Antibody substitutions against an organic hydroperoxide resistance regulator

The target is the organic hydroperoxide resistance transcriptional regulator from Alphaproteobacteria. The site is a mostly helical surface, where prolines and leucines lie among a few polar and charged side chains. The binder is an antibody Fv with a heavy chain (HC) and a light chain (LC), each numbered sequentially.

Target sequence: MDRSLTTDDLLCFSVYAVNHAISRLYRPLLAPLGLTYPQYLVLVALWDRDQRRVNDLGAELQLDSNTLTPLLKRMEAAGLVTRQRNPEDERSLIVTLTAKGRDLQSHAGALTTCVQDAMGEDLDELAALRDRLHALRDRLEQQ

Starting Fv: VH: QVQLVQSGAEVKKPGASVKVSCKAFGYNFLKDVIHWVRQAPGQGLEWVGWIYLKPRMINYAQKFQGRVTMTRDTSISTAYMELSRLRSDDTAVYYCARAPSEERIAKIWGQGTMVTVSS VL: DIQMTQSPSSVSASVGDRVTIACRASESIDNNLNWYQQRPGKAPQLLIYAASSLASGVPSRFSGSGSGTDFTLTINSLQPEDFATYYCQQYELPTITFGGGTKLEIK

Backbone model:
Amino acid sequence: MDRSLTTDDLLCFSVYAVNHAISRLYRPLLAPLGLTYPQYLVLVALWDRDQRRVNDLGAELQLDSNTLTPLLKRMEAAGLVTRQRNPEDERSLIVTLTAKGRDLQSHAGALTTCVQDAMGEDLDELAALRDRLHALRDRLEQQ
Amino acid sequence: QVQLVQSGAEVKKPGASVKVSCKAFGYNFLKDVIHWVRQAPGQGLEWVGWIYLKPRMINYAQKFQGRVTMTRDTSISTAYMELSRLRSDDTAVYYCARAPSEERIAKIWGQGTMVTVSS
Amino acid sequence: DIQMTQSPSSVSASVGDRVTIACRASESIDNNLNWYQQRPGKAPQLLIYAASSLASGVPSRFSGSGSGTDFTLTINSLQPEDFATYYCQQYELPTITFGGGTKLEIK
């Protein structure tokens, strides 16, 4: 009656698979805007509060500097943000939206609705799932 | 066969509106961006804007903000561009062009629709 | 908006000549550049995408090069069907800009 362990038996693989499915969902939606999913997340964070320290963005988005620095350089080259020396700490950078980066916010509502519809129409169930995922994240981050 | 077929030529007076249609055949309309590009007689190509159906996202060139409206009717695989408050310098051939959302490249163009604005 | 400047605006050449057309972007667009050919009375046709990649069915006498801000289209050994207008087009989304065009005429 005992069967071999498969990847479907692993909660960690289930989370991994959902993350990949979400990335595949976003790709065609963001491509017409010239955005990747990580770039979109940076924009979402800056639309909420602009003029952010790079370290604070990294912490919010769960991105280390090896990932975030090249990402922000590409976004600056694309004219979405600027990076300026922090006047209070010259070793750190402040990230600020350009007009181009700010204007893309006009699409955020349509993107959010489309993604929520694809995940399911019960907003209360989606909120409960998010809260459970946050609880799991917090548990895993304890020593 | 994949193609885009546009509505016929239009003659309009200044101040009127025009609505050009672009019907898609032989492909999945929902995954595409439809661009609208115009060309005045003897002039270059000028981008008007694009529309993506799902999510419903639209971008207009700044020059046309406030005068252009782009829509789609997925039940008949048709995109529309409406330009209001027409002027004589809106006289042009209006093209629709398809770009798959992930490819960023307009490979398929409609035949063009001549819109003439004269008093 | 990213401005695209084409030069020359027109060029006269003979069958068999080599022609080079330049396109400059006002800011870096990486390799996000297309070249289109438009014959009189026809819709534009894609020649080159991603700055240097030939579109399907395009003769090998066409080539594209460049990245960043400076791009070129080269036509080797012109044929009678090559006398047309050529446009560069940036696609550093979400907006699109065309160059002013280069009309290639028979000398």

All structures and binding outcomes here are predictions, with no measured affinities behind them.

In the starting model, HC V33, W50, Y52 and S101 and LC L93 gather around target P32. HC P55, M57 and N59 reach a second stretch of the target, from H107 to C114. Each step makes one or two substitutions in the best design so far, called the reference, and is compared with it.

What does LC L93G do in CDR-L3? It ranks about the same, so the reference stays. Leucine rests against target P32 and G34, while glycine only grazes P32 and L33. Meanwhile, HC R104 gains packing on target P32 and a hydrogen bond to its backbone, which may offset the lost side chain.

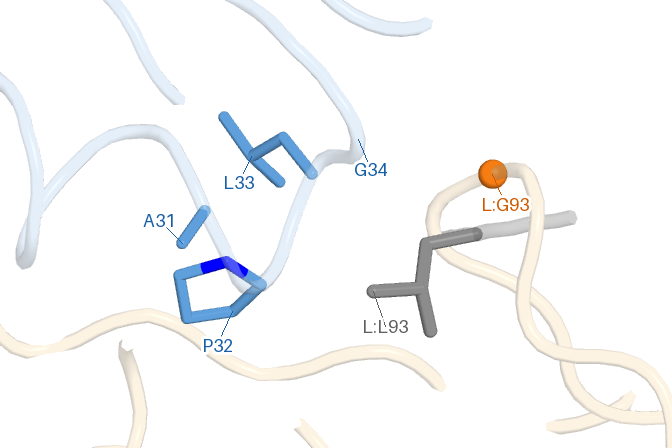
LC L93G beside target A31, P32, L33 and G34, with the old side chain in gray, the new one in orange and target residues in blue. Here and below, any dashes link polar atoms that lie close in one sampled model; the description keeps to bonds found in a majority of the models.

How does HC S101R / LC P94M fare? The pair ranks worse and is set aside. In the reference, HC S101 lies against target P32 and LC P94 against target L104. The variant cannot be placed reliably, so its contacts are unknown. Longer side chains may crowd these spots, but neither substitution can be singled out.

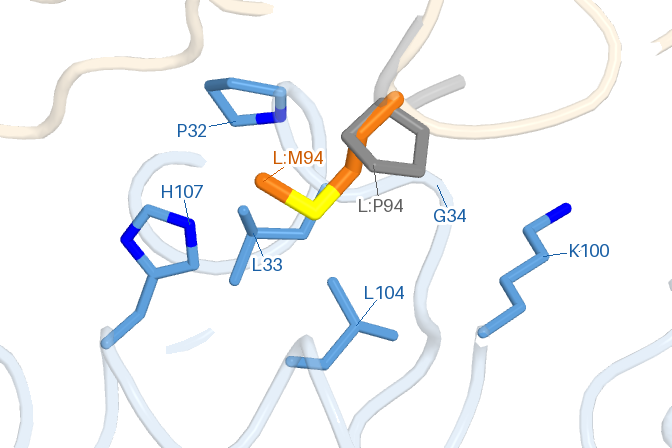
LC P94M, overlaid on the earlier design's pose, with target P32, L33, G34, K100, L104 and H107.

What about LC I96Y, also in CDR-L3? It is predicted to weaken binding and is not kept. The isoleucine has no consistent contact with the target, and the tyrosine variant yields no trustworthy arrangement of the complex. One possibility is that the ring lacks room among its present neighbors.

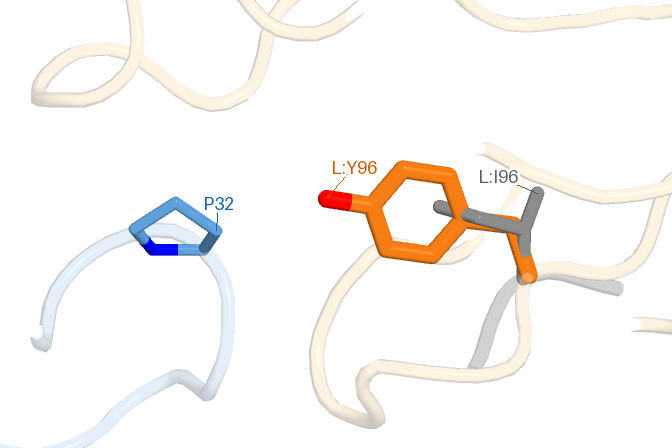
LC I96Y with target P32.

What happens with HC P55I/S101A? This pair is superior by the score and becomes the reference. In CDR-H2, isoleucine keeps the proline's contacts with target L29 and C114 but drops A110. In CDR-H3, alanine meets target P32 as serine did, and HC M57 now reaches P32 too. Shedding a hydroxyl may suit that nonpolar ring, though this step cannot divide the credit.

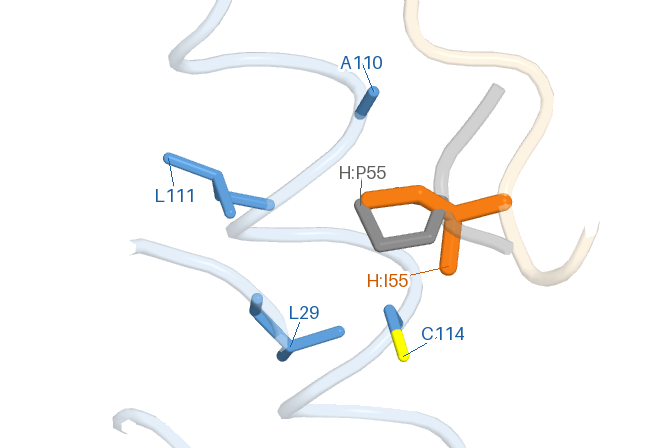
HC P55I with target L29, A110, L111 and C114.

How does the calculation treat HC L53P/R56N? It favors the pair, and both substitutions carry forward. Neither CDR-H2 position holds a steady target contact before or after, so the contacts do not explain the gain. Proline restricts the backbone and asparagine removes a positive charge, either of which might affect how the loop presents its other residues.

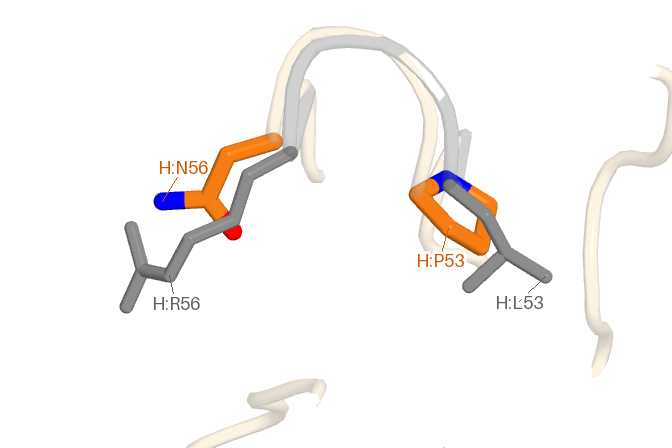
HC L53P/R56N, with no target residue near enough to draw.

What comes of HC N59G/E102D? It ranks worse, and the reference stands. HC N59 forms a hydrogen bond with target H107, which glycine merely brushes. HC E102 lies along target R27 and P28 and makes a salt bridge with R27, whereas aspartate has only a faint contact with A31. Aspartate keeps the charge but is one carbon shorter, so reach may matter, although either loss could account for the result.

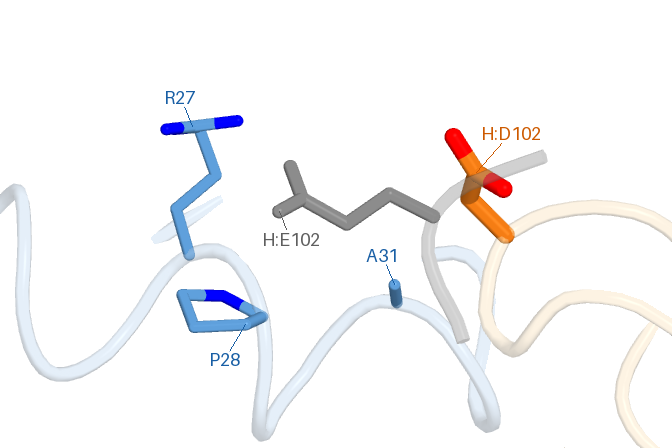
HC E102D with target R27, P28 and A31.

Where does HC I58H land? It is roughly level with the reference and is not adopted. Both side chains only skim target H107, and HC M57 loses its contact with target P32 at no clear cost. Position 58 appears peripheral, even though its neighbors on either side engage the target.

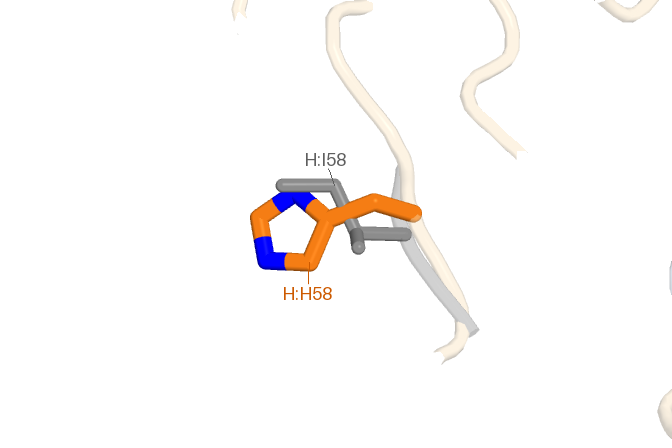
HC I58H, with no target residue close enough to be shown.

What is the effect of HC M57Q/E102L? The pair is predicted to weaken binding greatly and is dropped. In the reference, HC M57 nestles among target P32, L33, H107 and L111, while HC E102 pairs with target R27. The variant has no dependable placement. A polar amide in a largely hydrophobic patch and the loss of the salt bridge's acid are both plausible causes.

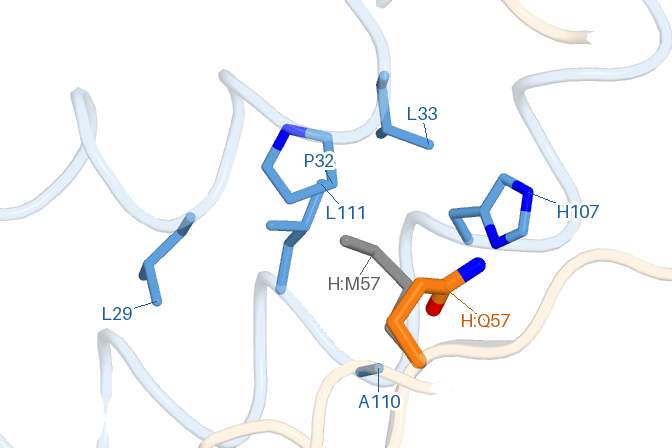
HC M57Q, overlaid on the earlier design's pose, with target L29, P32, L33, H107, A110 and L111.

What about HC I55P, which restores the starting residue? It ranks better and becomes the reference. Proline touches target L29 and C114 just as isoleucine does, and the differences appear elsewhere. HC Y52 regains a hydrogen bond to the backbone of target P28, HC K54 meets target C114, and HC A101 meets target P28, while HC M57 leaves target P32.

Proline may hold CDR-H2 in a shape that suits these neighbors. The result also hints that alanine drove the earlier gain from HC P55I/S101A, but the loop has changed in between, so that remains uncertain.

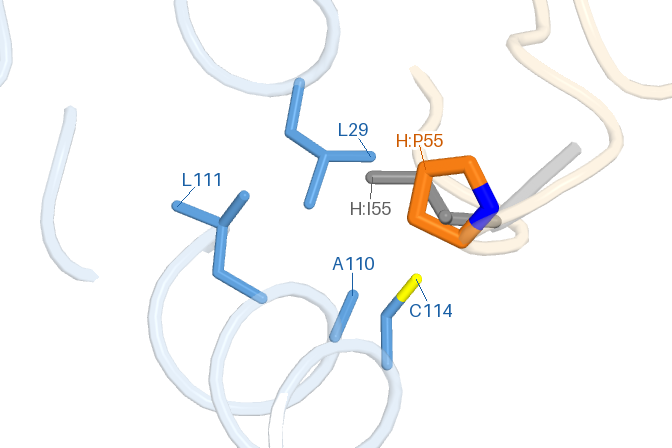
HC I55P with target L29, A110, L111 and C114.

How does HC N56L/M57L compare? It is inferior by the score and is left behind. Position 56 stays at the fringe of target A110, and leucine at 57 contacts target L33, H107 and L111 just as methionine does. These contacts give no reason for the decline. Branched leucine may fit less well than flexible methionine, or the loop may prefer asparagine at 56.

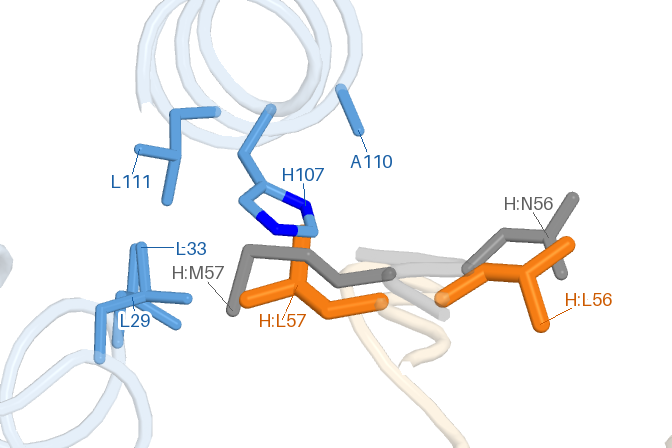
HC N56L/M57L with target L29, L33, H107, A110 and L111.

What follows from HC R104Y / LC L93V? The calculation disfavors it, so neither substitution is kept. Tyrosine preserves the arginine's hydrogen bond to the backbone of target A31 and adds packing there. Valine touches target L33 and G34, where leucine touches P32 and G34. Farther off, HC N59 loses its hydrogen bond to target H107, and LC P94 loses contact with target L33. Those losses may outweigh the local gain.

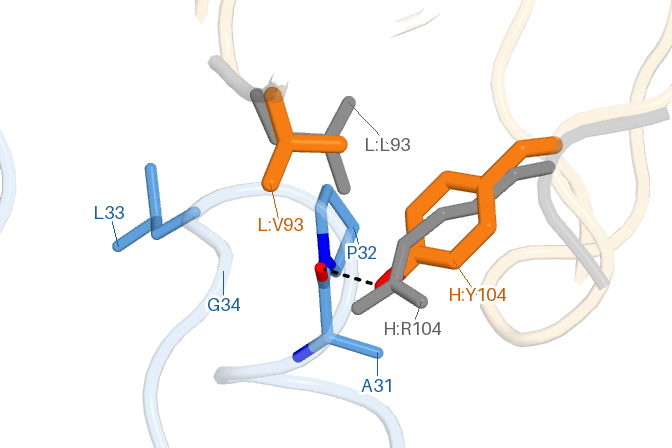
HC R104Y / LC L93V with target A31, P32, L33 and G34.

How does HC W50Y/E102A rank? It ranks far worse, leaving the reference unchanged. The tryptophan covers target P32 and L33, and the glutamate supplies the salt bridge to target R27. No reliable complex emerges for the variant. Tyrosine offers a smaller ring and alanine has no charge, so both could contribute. All three pairs that replace HC E102 fare poorly, though none tests it alone.

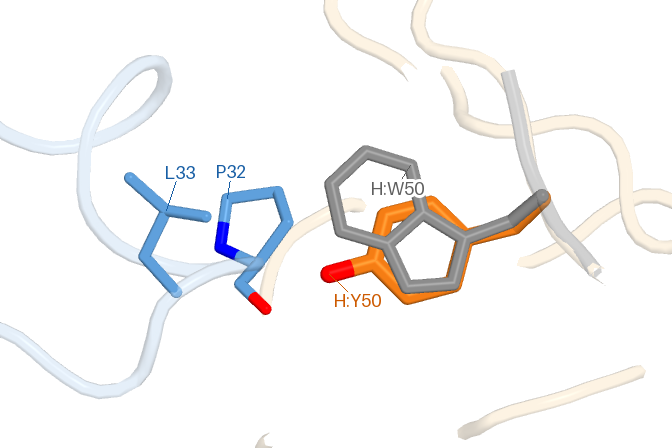
HC W50Y, overlaid on the earlier design's pose, with target P32 and L33.

And HC W50L/Y52R? It is strongly disfavored by the calculation and is discarded. Together, the two aromatic residues span target P28, L29, P32 and L33, and the tyrosine also hydrogen bonds to the P28 backbone. The variant's position on the target is uncertain. Aromatic faces generally pack well against proline rings, so removing both probably strips away much of the fit.

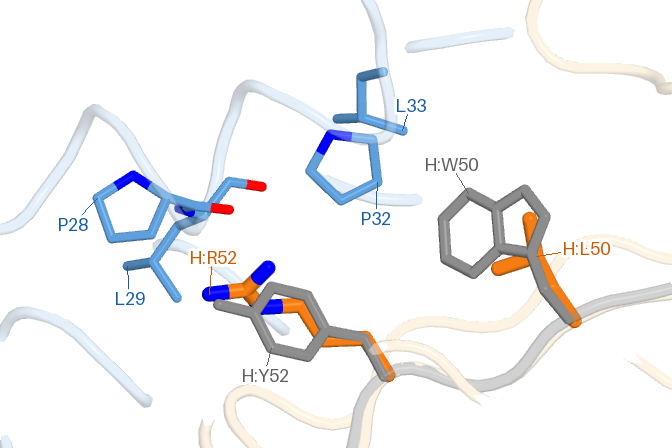
HC W50L/Y52R, overlaid on the earlier design's pose, with target P28, L29, P32 and L33.

What do two earlier substitutions do together, as LC L93G/I96Y? They are predicted to strengthen binding, and the variant becomes the reference. Glycine trades the leucine's packing on target P32 and G34 for glancing contacts. Tyrosine, where isoleucine has no steady partner, now lies against target P32 and hydrogen bonds to its backbone. HC R104 adds packing on target A31 and P32, and HC N59 on target H107.

Tried separately, the glycine is neutral and the tyrosine ranks worse. A reasonable inference is that removing the leucine makes room for the ring. The HC has also changed since those steps, however, and may play a part.

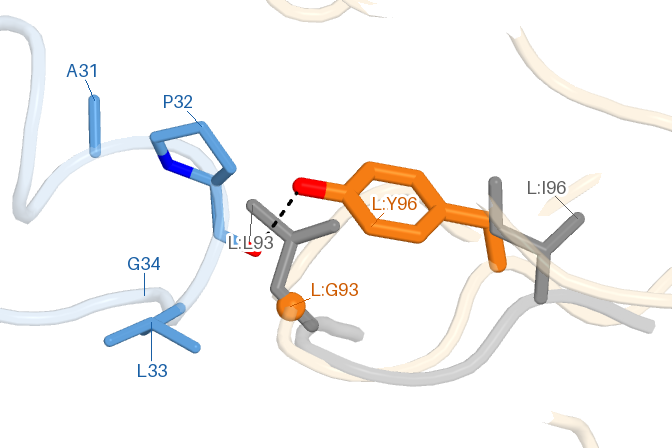
LC L93G/I96Y with target A31, P32, L33 and G34.

What does HC A101L do in CDR-H3? It is far inferior by the score, and alanine stays. Alanine contacts target P28, while leucine reaches both P28 and P32, but HC Y52 loses its hydrogen bond to the P28 backbone. The extra bulk may disturb a close fit, which would agree with the poor showing of the pair that puts arginine here.

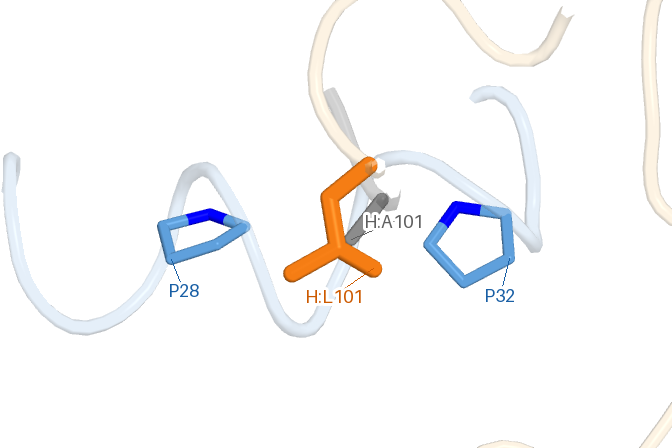
HC A101L with target P28 and P32.

The best design overall is the reference reached with LC L93G/I96Y, which also differs from the start by HC L53P/R56N/S101A. It ranks far better than the start, and its interface is predicted with confidence.

Final Fv: VH: QVQLVQSGAEVKKPGASVKVSCKAFGYNFLKDVIHWVRQAPGQGLEWVGWIYPKPNMINYAQKFQGRVTMTRDTSISTAYMELSRLRSDDTAVYYCARAPAEERIAKIWGQGTMVTVSS VL: DIQMTQSPSSVSASVGDRVTIACRASESIDNNLNWYQQRPGKAPQLLIYAASSLASGVPSRFSGSGSGTDFTLTINSLQPEDFATYYCQQYEGPTYTFGGGTKLEIK

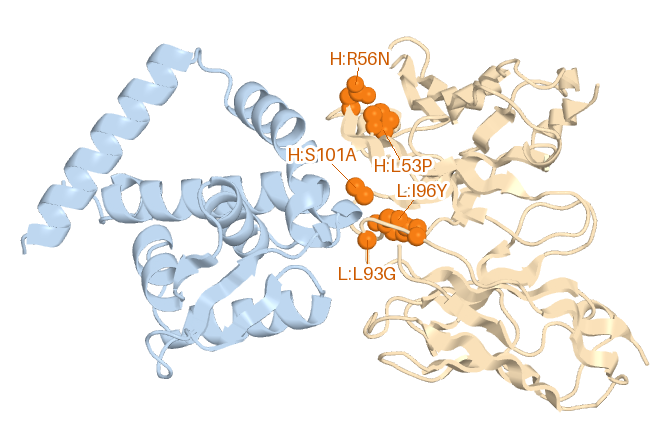
The whole final complex, with the target in pale blue, the binder in pale orange and side chains that differ from the start as orange spheres.

The predictions favor a binder that surrounds target P28 and P32 with aromatic rings and hydrogen bonds to their backbone. HC W50, HC Y52 and LC Y96 supply the rings, with the tyrosines making the bonds and HC V33 and R104 adding packing. LC Y96 is favored only in the variant that also has glycine at LC 93. On the neighboring hydrophobic surface, the preferred design places HC P55 against target L29 and C114, HC M57 against target L33 and L111, and LC P94 against target L33 and L104. It also keeps a long acidic side chain at HC 102 for target R27 and an amide at HC 59 for target H107.

The calculations argue against bulk at HC 101 and, on the evidence of paired substitutions, against shrinking or removing the HC aromatics, replacing HC M57, or shortening or neutralizing HC E102. They favor added contact where it leaves the hydrogen bonds of HC Y52 and N59 intact.